A protein surface that mixes exposed hydrophobic side chains with acidic ones poses a double problem: a binder must cover the greasy parts without leaving a carboxylate cut off from both water and hydrogen-bond partners. A largely helical face of the DUF3806 domain-containing protein from Gimesia is such a surface, and the binder here is a nanobody.

Target sequence: MSERQQFQDWLDYLPDFLQEFQSFMDESDQEYDYSPESLDALEEWILSHYQDTDDLLKKSESQILNLLACYIGETIIKIKGGQWELDEEPDSVYYGLPVIVLPPYGDTVCPITLATASADRRTGDFLSSLACSEE

Starting nanobody: QVQLQESGGGLVQPGGSLRLSCAASGFTFSAHSMYWVRQAPEKGLEWVSTIAFFRGETYYKDSVKGRFTVSRDNAKNTLYLQMNSLKPEDAAQYYCATLVREGLPVDIYRGQGTQVTVSS

Computed backbone of the complex, before any changes:
Amino acid sequence: MSERQQFQDWLDYLPDFLQEFQSFMDESDQEYDYSPESLDALEEWILSHYQDTDDLLKKSESQILNLLACYIGETIIKIKGGQWELDEEPDSVYYGLPVIVLPPYGDTVCPITLATASADRRTGDFLSSLACSEE
Amino acid sequence: QVQLQESGGGLVQPGGSLRLSCAASGFTFSAHSMYWVRQAPEKGLEWVSTIAFFRGETYYKDSVKGRFTVSRDNAKNTLYLQMNSLKPEDAAQYYCATLVREGLPVDIYRGQGTQVTVSS
Repeated sequence: MSERQQFQDWLDYLPDFLQEFQSFMDESDQEYDYSPESLDALEEWILSHYQDTDDLLKKSESQILNLLACYIGETIIKIKGGQWELDEEPDSVYYGLPVIVLPPYGDTVCPITLATASADRRTGDFLSSLACSEE
Repeated sequence: QVQLQESGGGLVQPGGSLRLSCAASGFTFSAHSMYWVRQAPEKGLEWVSTIAFFRGETYYKDSVKGRFTVSRDNAKNTLYLQMNSLKPEDAAQYYCATLVREGLPVDIYRGQGTQVTVSS
């Protein structure tokens, strides 16, 4: 199966991944409503469960990392616009990963690496700052 | 190597029942969400049901709620779909699927599928 076909399959499952995310987080009294405030809450959750990028990239965490990335990416789309795409540039740091292509200039962000970067930077507002930036 | 093998498809009349199985190997089965999806001729892939990696939670497409039941046996690495009250619109190739991250890309794996035919 080609990487393009795997990505298309992943996109077809995305609504289910978002439902899984909501159920996974349902034990908290925090609402995940695709707002900048919900990204701060999600980052707090990440910081309380993971110490750094390596911790979140463990194979045992792959299901959770996928759910985090789906939510982060959809929240960025709701705030900034854009769409999911597969990064197919061989020299890209995101090569082979789902990215968001942002209007108007086609800049890309990668929700998987945003999740792991939040664990490393440990600021508590990294995700919301990125989602709300004008640049 | 991730392997998924569906079985249990067949021909049934409207209102009939079938039980699909999906034998899984090459990953830690109990730690992964598992999905049933289907494809009718000249149609796209359609999500049907999920059993989550957490708390045994299950989700269904609205058109199958109350008729289909997804379950798993982690000791046997097997996923099941009990399909009751089958309708002509349920006829499709049924696949089990999972996400297993191996290397760089988003890695959705599905089996070869099993055919469900509903005829009057």

Nothing is measured in a lab: the structures are predicted, and each outcome reflects how the model scores the interface. Residues are numbered sequentially along each chain, with no antibody scheme. Each design is made from the current lead, initially the starting nanobody, and compared with it.

The first design makes F54→Y in CDR2 and is far less likely to bind, by the model. The phenylalanine rests against target S23 and F24. With tyrosine, the model cannot place the nanobody reliably, so there are no new contacts to interpret.

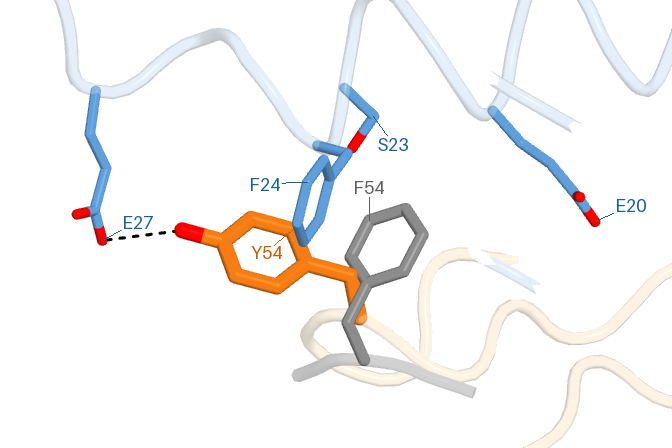
F54→Y, with the old side chain in gray, the new one in orange, and target E20, S23, F24 and E27 in blue. In every panel, a dashed line is a polar contact in that particular model; the discussion ignores those that don't recur across predictions.

L104→W in CDR3 leaves the score about level and is not kept. Leucine only grazes target L97, whereas tryptophan lies against target L57, L97 and I112. Elsewhere, binder I108 gains a backbone hydrogen bond to target Q6, and binder R110 loses its salt bridge to target D9. The gains and the loss may cancel.

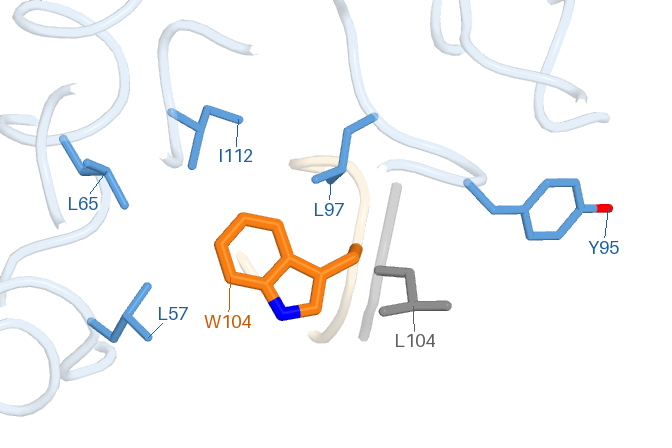
L104→W among target L57, L65, Y95, L97 and I112.

V106→F, also in CDR3, is expected to help, and this design becomes the current lead. Valine touches target W10 and P98, while phenylalanine reaches target S62, L65, N66 and I112 instead. The larger ring probably fills a partly hydrophobic space beyond valine's reach.

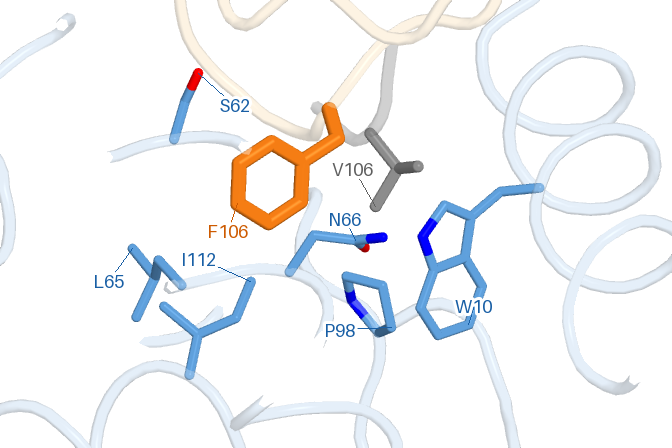
V106→F with target W10, S62, L65, N66, P98 and I112.

On this new background, F54→Y is inferior by the score. Phenylalanine contacts target E20, S23 and F24, but tyrosine keeps only F24, and neighboring binder R55 loses its hydrogen bond to the target S23 backbone. Both tests of this edit suggest that the added hydroxyl fits poorly.

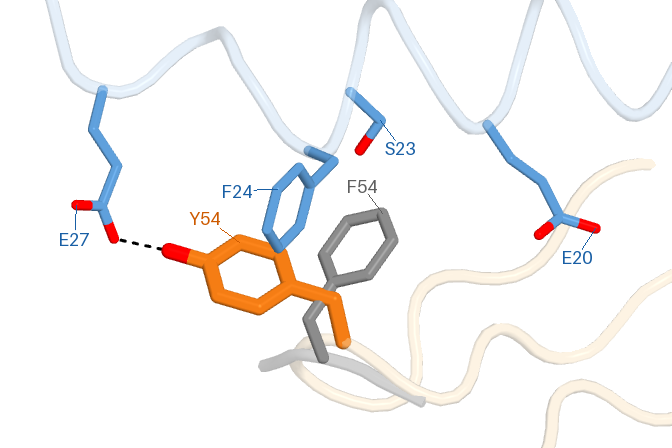
F54→Y beside target E20, S23, F24 and E27.

R55→K in CDR2 is expected to hurt. Lysine preserves the salt bridge to target E27 but drops arginine's hydrogen bonds to the backbone of target S23 and F24. Charge alone seems insufficient: arginine's broad guanidinium group can serve several acceptors spread along the helix.

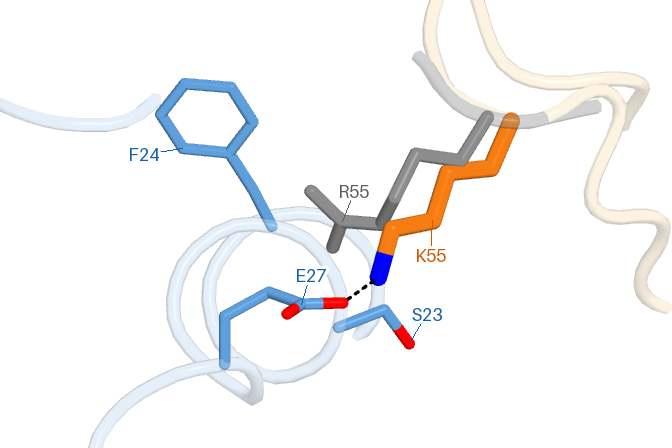
R55→K near target S23, F24 and E27.

A31→D + Y59→L gives a design that is superior by the score, and both edits carry forward. In CDR1, position 31 merely brushes target Q63 before and after. In CDR2, tyrosine contacts target Q19 and hydrogen-bonds to target S23, whereas leucine sits against target Q19 and E20. The visible change is at position 59, but neither edit is tested alone, so neither can take the credit.

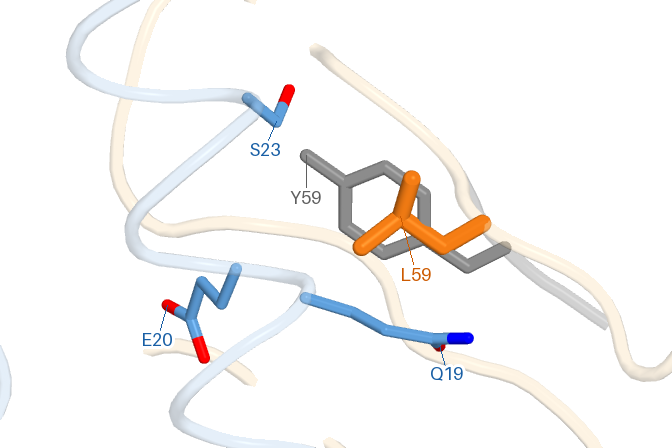
Y59→L with target Q19, E20 and S23.

With D107→Y in CDR3, the model rates the nanobody more likely to bind, making this the current lead. Aspartate hardly reaches target Q6, while tyrosine settles against it. Binder R101 also gains contact with target L57 and a hydrogen bond to target S62, although binder L59 leaves target E20. The benefit may come from a better-seated loop, or from removing a negative charge near an acidic surface.

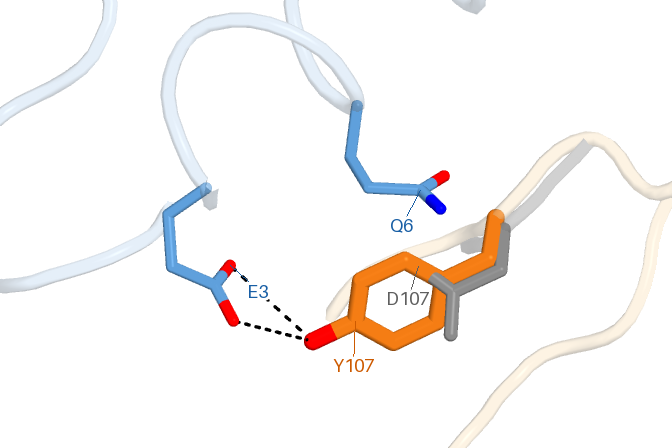
D107→Y next to target E3 and Q6.

Y35→P + R55→K is inferior by the score. In CDR1, proline retains target Y13 but gives up tyrosine's contact with target F17 and its hydrogen bond to target E20. Lysine again lacks arginine's bonds to the target backbone. Since R55→K already scores worse alone, the proline's share is uncertain.

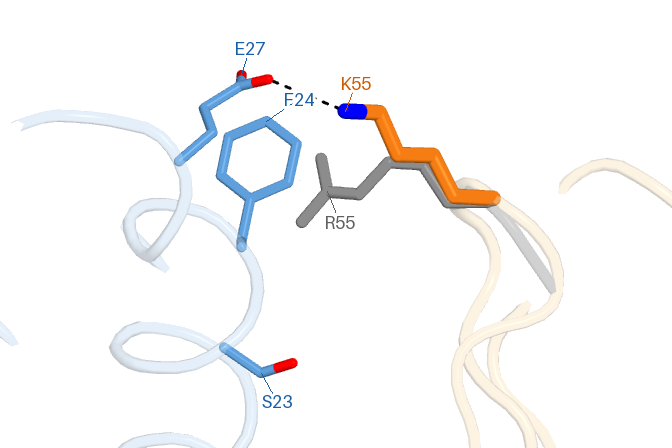
R55→K shown with target S23, F24 and E27.

E57→I in CDR2 is expected to make little difference, and the current lead stands. Either side chain only skims target S23, so isoleucine probably has little to bury. The hydrogen bond from binder R101 to target S62 disappears at no evident cost.

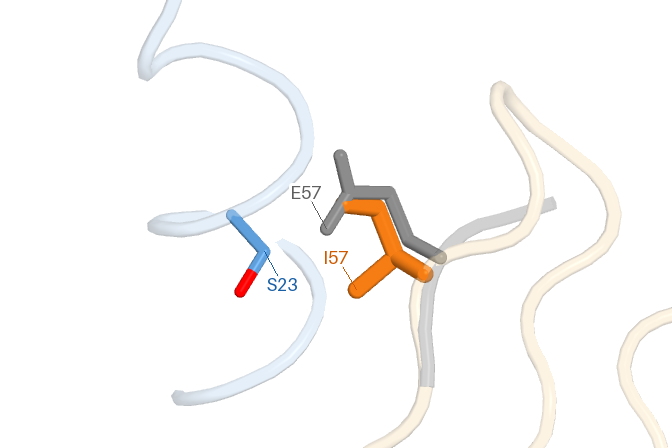
E57→I beside target S23.

R101→F in CDR3 makes binding less likely, by the model. Arginine lies along target L57 and L65 and hydrogen-bonds to target S62 and the L57 backbone. Phenylalanine touches S62 and L65 but can form neither bond. Other contacts shift both ways, and a restored salt bridge from binder R110 to target D9 does not rescue the design.

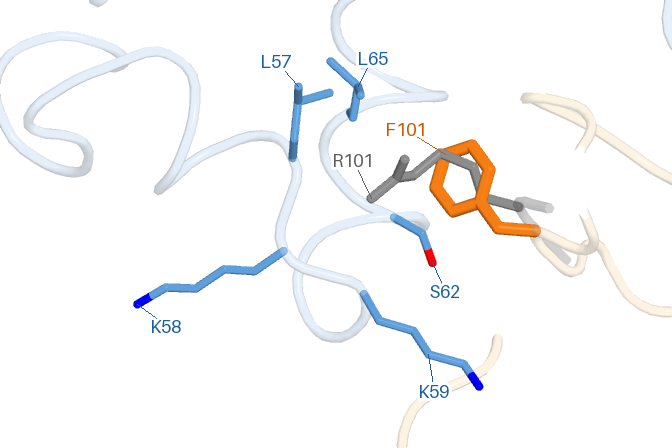
R101→F among target L57, K58, K59, S62 and L65.

The CDR3 edit I108→F is expected to hurt. Isoleucine nestles against target D9, W10 and Y13. Phenylalanine loses W10, though it adds a backbone hydrogen bond to target Q6. Binder L45 and A97 both lose target Y13, suggesting that the bulkier ring disturbs the packing around it.

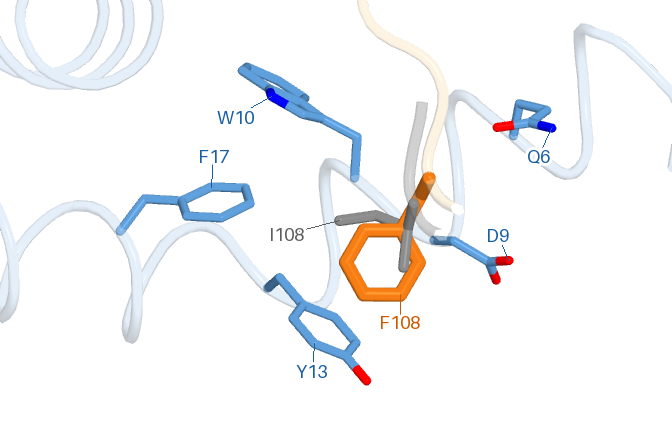
I108→F with target Q6, D9, W10, Y13 and F17.

S33→D in CDR1 is far inferior by the score. Serine hydrogen-bonds to target E20, whereas aspartate puts a second negative charge beside that carboxylate, so repulsion is the likely cause. The backbone hydrogen bond to target Q63 survives, but binder F53 loses target F24 and L67, and binder F54 loses target E20.

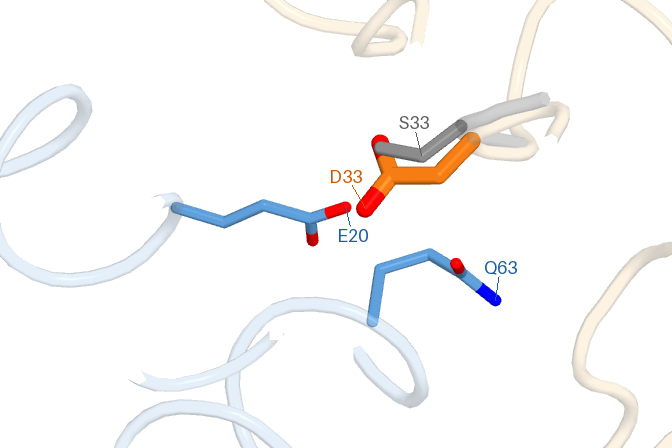
S33→D near target E20 and Q63.

The model finds R101→Y less likely to bind than the current lead. Tyrosine touches target K59 and S62, giving up target L57 and L65. Despite its hydroxyl, it reproduces neither of arginine's hydrogen bonds, perhaps because a rigid ring cannot aim its donor in the same way.

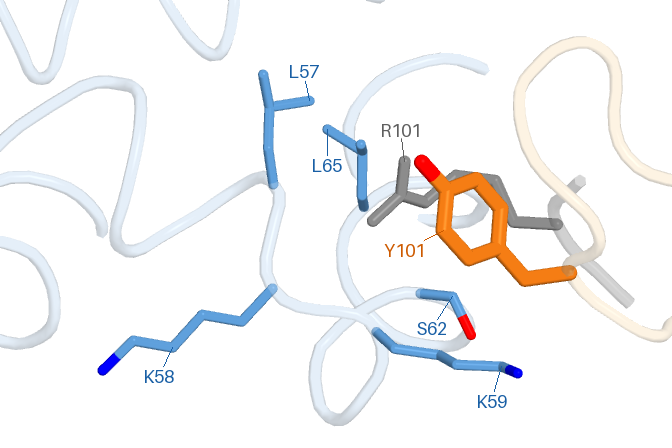
R101→Y among target L57, K58, K59, S62 and L65.

Y35→W + R101→Y is expected to hurt greatly. Binder Y101 again trades arginine's contacts for target K59 and S62. Tryptophan keeps target F17 but loses target Y13 and the hydrogen bond to target E20. Because R101→Y alone costs less on the same lead, the extra penalty probably comes from Y35→W.

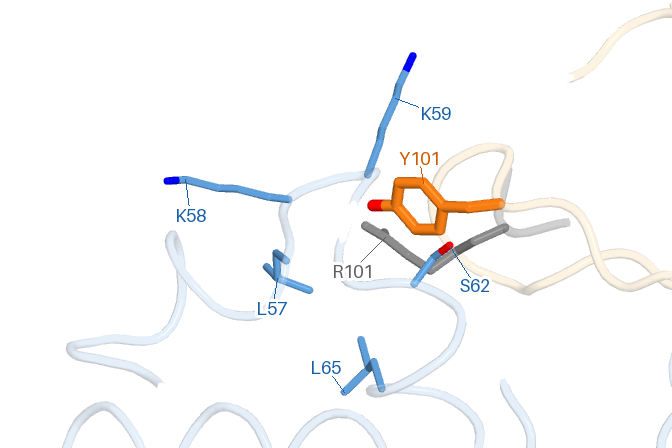
R101→Y shown with target L57, K58, K59, S62 and L65.

Y107→L scores about the same as the current lead, so tyrosine stays. Leucine rests on target Q6 as tyrosine does, suggesting that this contact needs no aromatic ring. Binder R101 again loses its hydrogen bond to target S62 without a clear penalty.

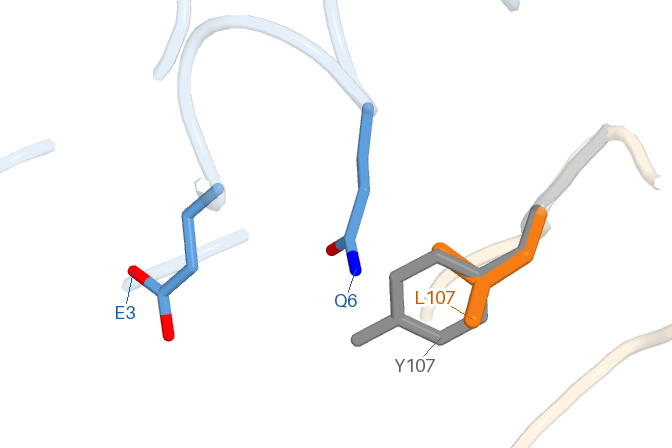
Y107→L next to target E3 and Q6.

R101→I is inferior by the score. Isoleucine touches only target S62, losing arginine's hydrogen bonds and its contacts with target L57 and L65. Nearby, binder L99 loses target F17 and binder P105 loses target L97, and gains elsewhere do not compensate. As the S62 bond appears dispensable, the likelier loss shared by all three replacements is arginine's hold on target L57.

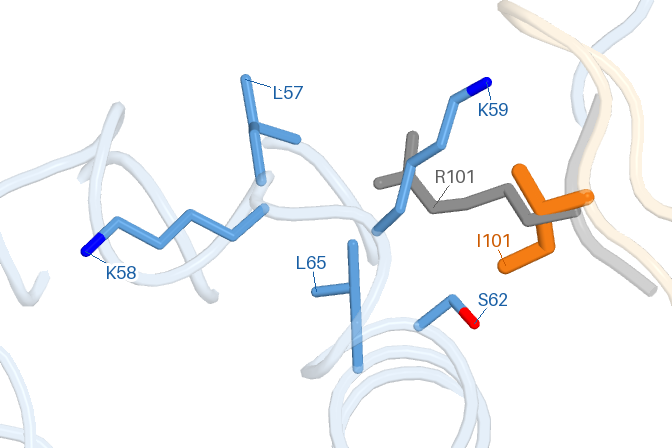
R101→I among target L57, K58, K59, S62 and L65.

The best design overall carries A31→D + Y59→L + V106→F + D107→Y. By the model, it is far more likely to bind than the start, and its interface is predicted with confidence.

Final nanobody: QVQLQESGGGLVQPGGSLRLSCAASGFTFSDHSMYWVRQAPEKGLEWVSTIAFFRGETLYKDSVKGRFTVSRDNAKNTLYLQMNSLKPEDAAQYYCATLVREGLPFYIYRGQGTQVTVSS

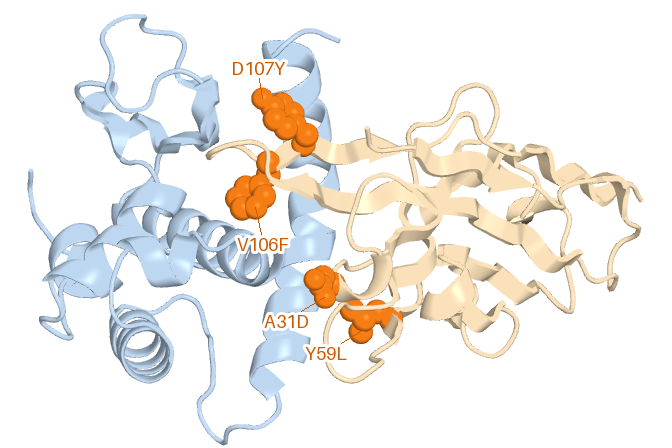
The whole final complex, with the target pale blue, the binder pale orange, and side chains that differ from the start as orange spheres.

For this target, the predictions favor precise hydrogen bonding surrounded by hydrophobic packing. Target E20 is best met by neutral donors, binder S33 and Y35. Binder F53 and F54 cover the patch around target F24, while binder I108 joins V37, L45 and A97 around target Y13. Arginine is favored at binder positions 55 and 101, where it reaches the target backbone and, at 55, also pairs with target E27. In CDR3, phenylalanine suits position 106, and a sizable uncharged residue, tyrosine or leucine, suits 107. Binder D31 and L59 are supported only as a pair.

The predictions argue against an acid beside target E20, a tyrosine at binder position 54, extra bulk at 108 and probably at 35, and the tested replacements for either arginine. Adding hydrophobic surface at binder position 57 or 104 brings no predicted gain.